A tryptophan on a β-strand, the only one in the target sequence, marks the site examined here on a phage envelope protein. Helices and loops make up much of the surrounding surface, and the binder is a nanobody.

Target: MFTIEQIKAAHSKVKSGADFPAYIQDIKSLGVTFYKTYVTDGHTDYYGPNDYKKSSISSHEAILINDQCETEQFKAALKAHQNGQSDYSTFITMSAKLGIEKWTVCMDKMTCTYFDKKGKAILVEEIPH

Starting nanobody: QVQLQESGGGLVQAGGSLRLSCTTSGFTDPFFVLSWFRQAPGEEREFVGAIASVSGSTDYADSVKGRFTISRDNAKNTFYLQMNSLKTEDTAVYYCARERHYHFPLSADVWGQGTQVTVSS

Predicted structure:
């Protein structure tokens, strides 16, 4: 089964956002079926078959996720971040304020889905391939 | 500009110790993970360990767990890799990197230039 070390090694080969699809294929080949990244502390849970799971360390101390989700404001913040107009900490802080709890990347569907605290899918993006 | 510079590499006998430094500059985003990687000749780059900038949480590869320790000196903008009980298998070029959040597809890691560690038997 995959290890965090193997995932980190795959991650280290990415030179730009354009390499993200290749990264996804690499960790899929290691046995990752989906992963979830949590806004509150920045950690990622990587899942494999038969409830296999490995978790990263958190990247920051807990921030409060707003109970109310502001879908259109989140879409705008996401687009701005993807266009290089905000750094990660700004994007994460805004995501929390706008009610996003986590996102899930699914290897089989090649999608990234953003969820509120109630588990409602707010936005689904296709991963370029 | 984000920059990282490794130092402290050298030749050491097996069983010995060495401390590597990673001096950082231009870090404006407080949410990051500082990672150490290594690469031996003819091998792929492998993960050694990481420390979260804010929480201080650490993680280590199984091959180094219990022997290597990552720490930080905030006053000097420097991260350390303390390497104890060194083995010949630890011989490699060691790199520090600011790990980017590839959960979100827009950023690459930022790397230092590397420092050579050679462990003689």
């Amino acid at each position: 089964m995959f290890t965090i070390e193997q995932i980190k090694a795959a991650h280290s080969k990415v030179k730009s956002g354009a390499d993200f699809p290749a990264y996804i294929q690499d960790i899929k080949s290691l046995g990752v079926t989906f992963y979830k990244t949590y806004v509150t502390d920045g950690h990622t849970d990587y899942y494999g078959p038969n409830d296999y799971k490995k978790s990263s360390i958190s990247s920051h101390e807990a921030i409060l996720i707003n109970d109310q989700c502001e879908t259109e404001q989140f879409k705008a913040a996401l687009k701005a971040h993807q266009n290089g107009q905000s750094d990660y900490s700004t994007f994460i802080t805004m995501s929390a304020k706008l009610g996003i709890e986590k996102w899930t990347v699914c290897m089989d569907k090649m999608t990234c889905t953003y969820f509120d605290k109630k588990g409602k899918a707010i936005l689904v993006e296709e991963i370029p391939h | 500009q984000v920059q990282l510079q490794e130092s402290g590499g050298g030749l050491v006998q097996a069983g010995g110790s060495l401390r590597l430094s990673c001096t950082t500059s231009g870090f404006t985003d407080p949410f990051f993970v500082l990672s150490w990687f290594r690469q031996a000749p003819g091998e792929e780059r492998e993960f050694v360990g990481a420390i979260a900038s804010v929480s201080g949480s650490t993680d280590y590869a199984d091959s180094v767990k219990g022997r290597f320790t990552i720490s930080r000196d905030n006053a000097k903008n420097t991260f350390y890799l303390q390497m104890n009980s060194l083995k010949t298998e630890d011989t490699a070029v060691y790199y520090c990197a600011r790990e980017r959040h590839y959960h979100f597809p827009l950023s690459a890691d930022v790397w230092g230039q590397g420092t050579q560690v050679t462990v003689s038997s």

All structures and outcomes here come from computation, not measurement. Each design is built on and compared with the baseline, the best design so far.

## Design 1: S57Y

Put simply, S57Y makes the nanobody stick less tightly in the prediction. In CDR2, the tyrosine keeps the serine's contact with target Ile57 and adds Ser58, but binder Glu99 stops packing against target Lys8. The bulkier ring may shift the fit, and the mutation is dropped.

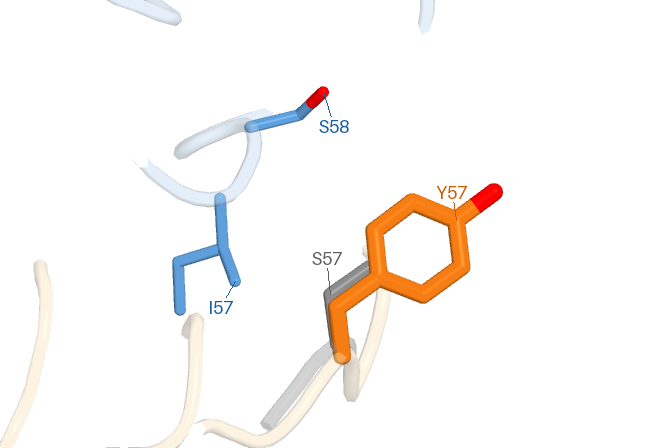
S57Y beside target Ile57 and Ser58, with the old side chain gray, the new one orange and target residues blue. Here and below, any dashes link polar atoms that lie close in one sampled model; the text goes by what most predictions agree on, which may be fewer bonds.

## Design 2: E99N+H103M

Following E99N+H103M, predicted binding is far weaker. In the baseline's CDR3, Glu99 forms a salt bridge with target Lys8, and His103 rests against target Trp103. The variant lacks both the charge and the ring and cannot be placed reliably, so neither mutation can be singled out.

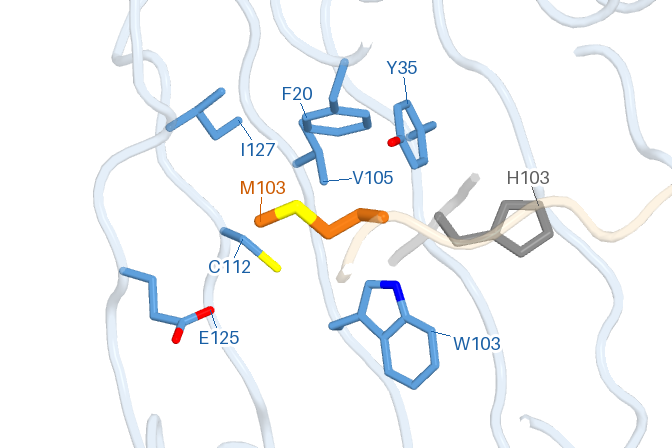
H103M with target Trp103, Tyr35 and nearby residues.

## Design 3: F31S

Should F31S be made, recognition is expected to deteriorate sharply. Phe31 in CDR1 lies against target His60, Ser89 and Ile92. Serine instead hydrogen-bonds to the backbone of target Ser59, while binder Asp29 and Pro30 lose contacts. The polar bond apparently cannot replace the ring's packing.

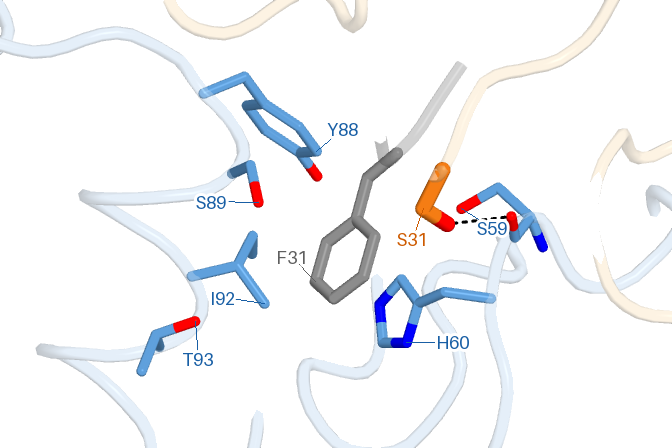
F31S with target Ser59, His60, Ser89 and Ile92.

## Design 4: D29L+D109T

D29L+D109T makes the modelled grip much looser. Asp29 in CDR1 hydrogen-bonds to target Tyr88 and Ser89, whereas Asp109 in CDR3 only grazes target His11, Ser12 and Val14. With both acids replaced, no dependable complex emerges.

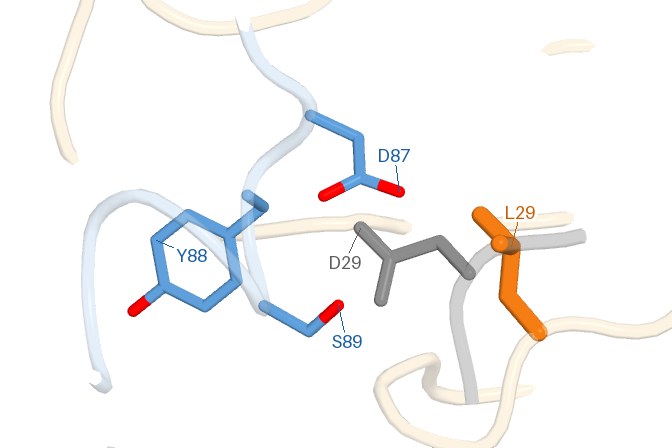
D29L laid onto the earlier design's pose, beside target Asp87, Tyr88 and Ser89.

## Design 5: D29L

Following D29L alone, the nanobody is predicted to bind far more weakly, again with no settled position. This mutation suffices to explain the previous loss. Although near the like charge of target Asp87, binder Asp29 bonds to the backbone of target Tyr88 and Ser89 and to the Ser89 hydroxyl. It probably caps the start of that helix, which leucine cannot do.

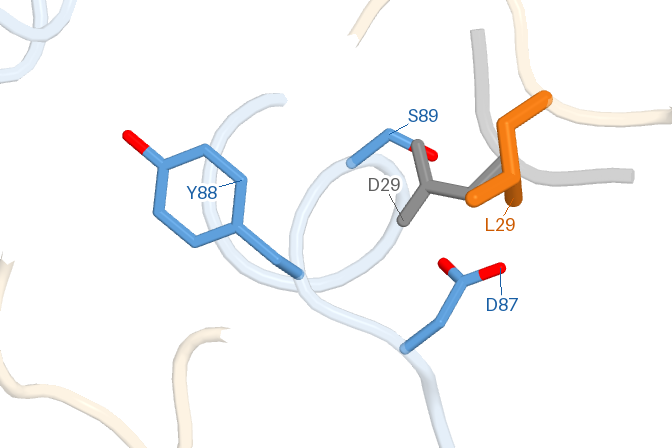
D29L with target Asp87, Tyr88 and Ser89.

## Design 6: E99Y+D109S

With E99Y+D109S, computed recognition deteriorates greatly. CDR3 loses both the salt bridge from Glu99 to target Lys8 and the peripheral Asp109, and the new contacts are uncertain. The salt bridge is the likelier cause, though the pair does not isolate it.

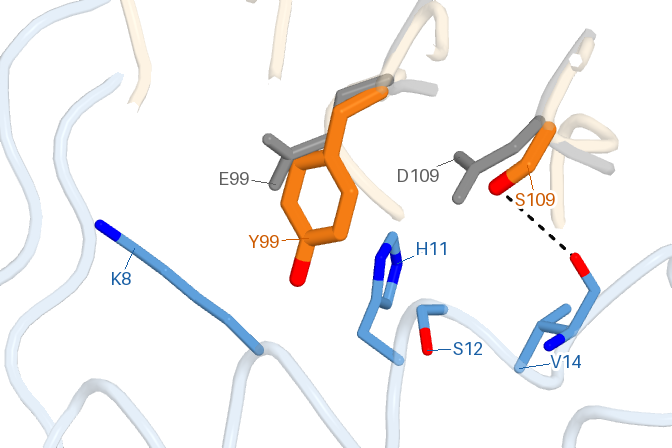
E99Y+D109S with target Lys8, His11, Ser12 and Val14.

## Design 7: A52G+F104Y

Put simply, A52G+F104Y makes the nanobody stick more tightly in the model. In CDR2, Ala52 touches target Ser59, whereas glycine only brushes that loop, and binder Val54 gains a backbone hydrogen bond to it. Binder Val33 and Phe31 also gain contacts with target Ile57 and Tyr88, respectively.

In CDR3, the ring at 104 moves from target Leu78, His81, Gln82, Phe91 and Tyr114 to Phe20, Ile127 and Pro128. Either mutation could be responsible, and both enter the baseline.

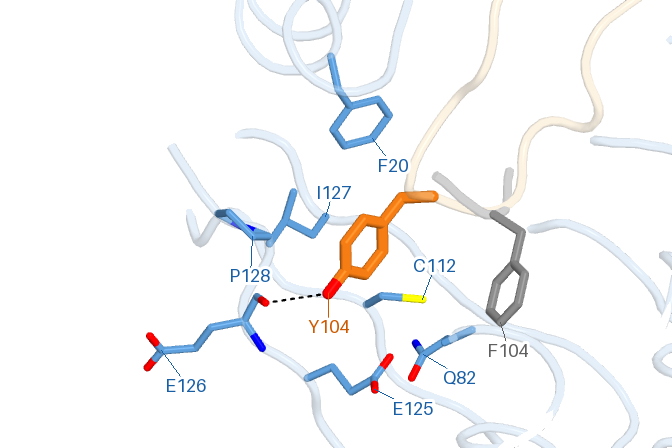
F104Y with target Phe20, Gln82, Ile127 and Pro128.

## Design 8: F31Q

Following F31Q, modelled binding is far weaker. The baseline's ring contacts target His60, Tyr88, Ser89 and Ile92, while the glutamine variant has no trustworthy placement. Like serine, glutamine seems too polar for this patch.

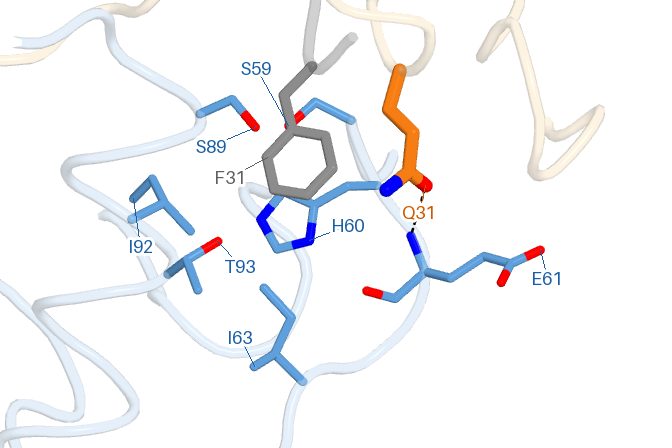
F31Q with target His60, Ser89 and Ile92.

## Design 9: E99P

Should E99P be made, recognition is predicted to deteriorate severely. Proline removes the charge that pairs with target Lys8, and no clear binding arrangement remains. Every replacement of binder Glu99 so far fits a need for that acid, although proline may also distort the base of CDR3.

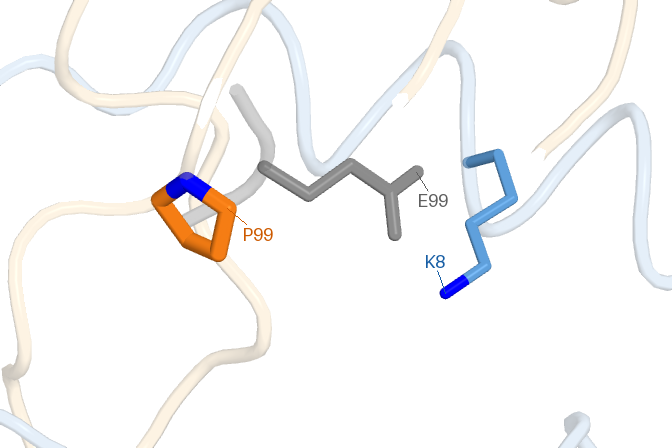
E99P beside target Lys8.

## Design 10: S55T+R100K

S55T+R100K loosens the predicted hold on the target. Ser55 in CDR2 hydrogen-bonds to target Ser58 and Ser59, whereas threonine merely touches His60 and Glu61. Binder Val54 also loses its backbone bond. Position 100 in CDR3 skims target His11 either way, so the disturbed CDR2 is the more plausible, though unproven, cause.

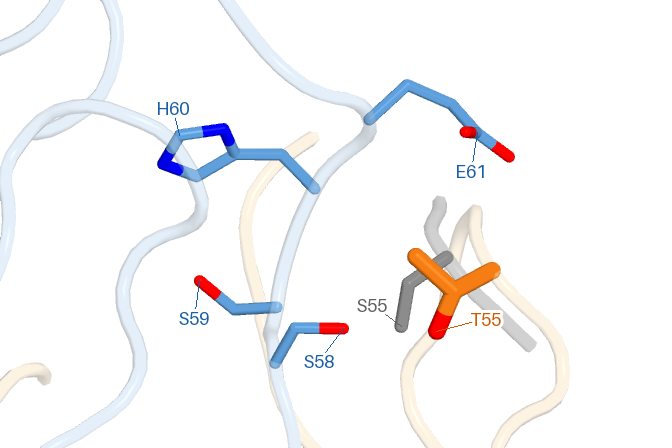
S55T with target Ser58, Ser59, His60 and Glu61.

## Design 11: S57N+Y102A

Following S57N+Y102A, the nanobody is expected to bind about as strongly as before. Binder Asn57 keeps a hydrogen bond to target Ser58 but leaves Ile57. In CDR3, Tyr102 bonds to target Lys8 and touches His11, while alanine meets target Tyr35 instead. Neither original side chain appears essential, unless the effects offset each other, and the baseline stands.

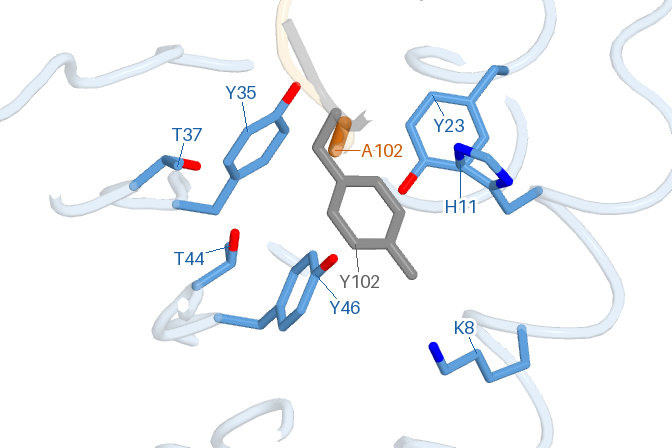
Y102A with target Lys8, His11 and Tyr35.

## Design 12: V54E+Y104F

With V54E+Y104F, modelled recognition continues essentially unaltered. Binder Glu54 retains valine's backbone bond to target Ser59 and its contact with His60, suggesting that the main chain matters most here. Binder Phe104, like tyrosine, sits against target Phe20, Ile127 and Pro128. Neither mutation is kept.

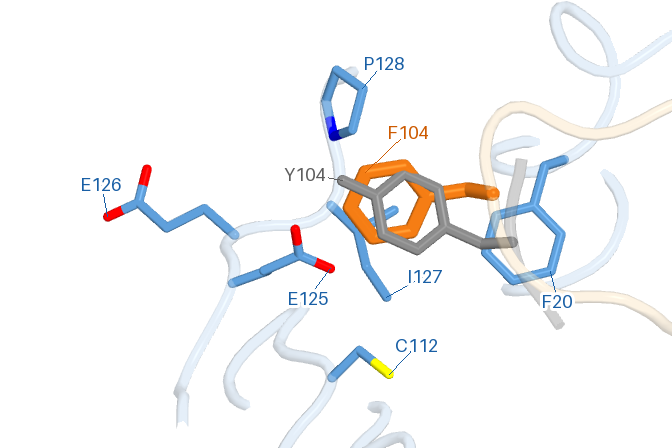
Y104F with target Phe20, Ile127 and Pro128.

## Design 13: F31W+F32H

In short, F31W+F32H is predicted to make the nanobody stick less tightly. In CDR1, tryptophan trades target Tyr88 for Ile63, and position 32 stays at the margin of target Ser59. Binder Val54 and Ser55 both lose their backbone bonds to that serine. The larger ring may displace CDR2, but F32H could contribute.

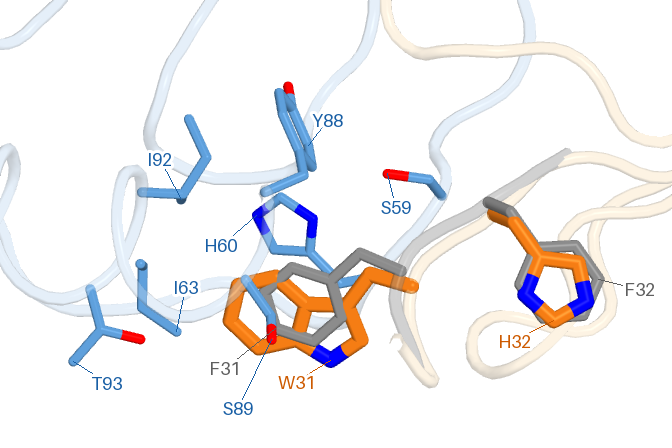
F31W+F32H with target Ser59, His60, Ile63 and Tyr88.

## Design 14: D29R+H103W

Following D29R+H103W, computed binding is much weaker, and the complex is poorly defined. Arginine removes the binder's presumed helix cap, and its charge, though opposite to that of target Asp87, brings no evident rescue. Tryptophan may also crowd the spot where binder His103 meets target Phe91 and Trp103 and hydrogen-bonds to Tyr114.

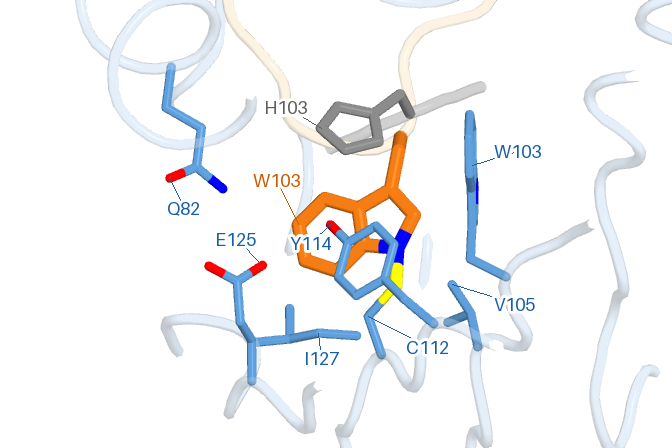
H103W with target Gln82, Trp103 and Tyr114.

## Design 15: Y104F

Should Y104F be made alone, recognition is expected to stay about the same. The ring keeps target Phe20 and Pro128 but loses Ile127. Because this design differs from the start only by A52G, the glycine probably accounts for the gain in design 7, perhaps by letting CDR2 settle closer. The baseline retains Tyr104.

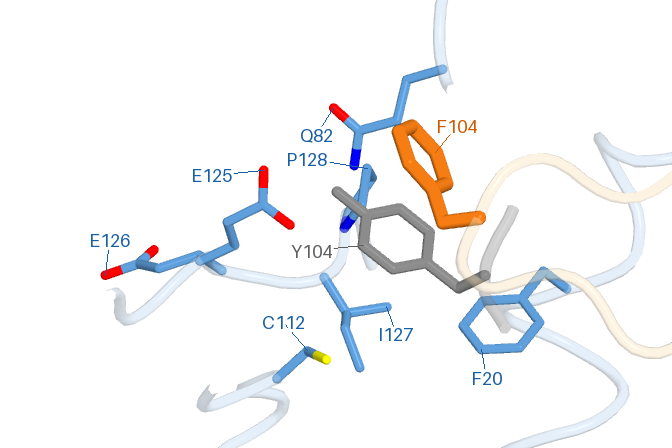
Y104F beside target Phe20, Glu125, Ile127 and Pro128.

## Design 16: S55R

S55R leaves the nanobody sticking much as before in the prediction. Arginine gives up the serine's bonds to target Ser58 and Ser59 and scarcely reaches Glu61, while binder Val54 and Ser57 also lose contacts. A new bond from binder Ser53 to the backbone of target Ser59 may compensate, but the contacts do not fully explain the tolerance. The baseline is unchanged.

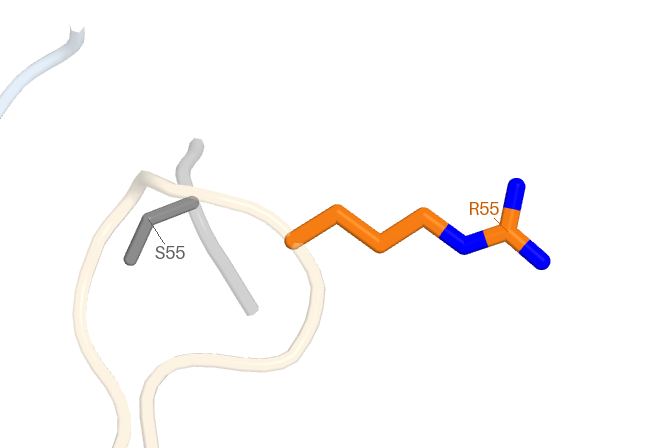
S55R, with the old binder laid onto the new pose and no target residue near enough to draw.

## Design 17: P105A

Following P105A, the nanobody is predicted to bind more strongly. Pro105 in CDR3 makes no consistent contact, whereas alanine nestles against target Phe20 and Tyr23. Binder Glu99 gains a hydrogen bond to target His11, and binder His101 and Tyr102 reach target Thr37 and Ser16, respectively. Some packing against target Lys8, His11 and Ile92 is lost. Removing proline's constraint probably lets the loop fit the aromatic surface, and the mutation is kept.

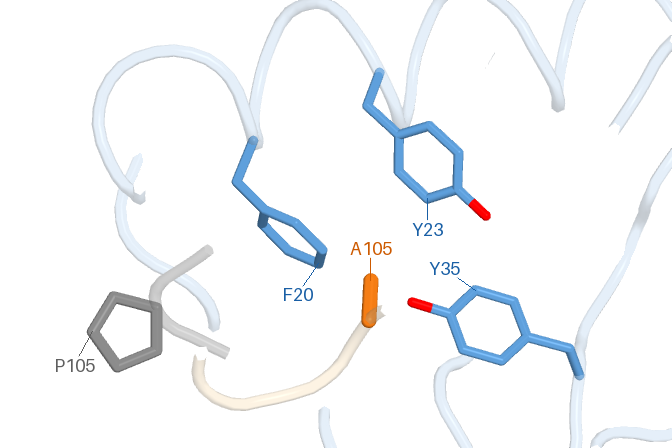
P105A with target Phe20, Tyr23 and Tyr35, the old binder laid onto the new pose.

## What the target wants

The best design carries A52G+F104Y+P105A and is predicted to bind far better than the start, with a confidently modelled interface.

Final nanobody: QVQLQESGGGLVQAGGSLRLSCTTSGFTDPFFVLSWFRQAPGEEREFVGAIGSVSGSTDYADSVKGRFTISRDNAKNTFYLQMNSLKTEDTAVYYCARERHYHYALSADVWGQGTQVTVSS

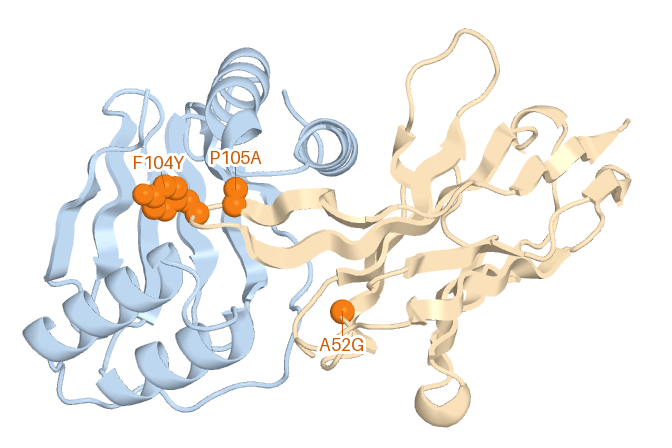
The final complex, with the target pale blue, the binder pale orange and side chains that differ from the start as orange spheres.

The predictions favor three anchors on the binder: an aspartate at 29 bonding to target Tyr88 and Ser89, a phenylalanine at 31 between target His60 and Ser89, and a glutamate at 99 paired with target Lys8. Framework Phe37, Phe47 and Trp111 also cover the helix bearing that lysine, although they remain untested.

Small residues are favored where the binder's loops approach the target, with glycine at 52 beside target Ser59 and alanine at 105 against target Phe20 and Tyr23. Binder position 104 accepts phenylalanine or tyrosine, and 54 and 102 appear tolerant.

The predictions argue against removing either anchoring acid, making position 31 polar or placing tyrosine at 57. Tryptophan at 31 and threonine at 55 also look unfavorable, though each is tested only alongside another mutation.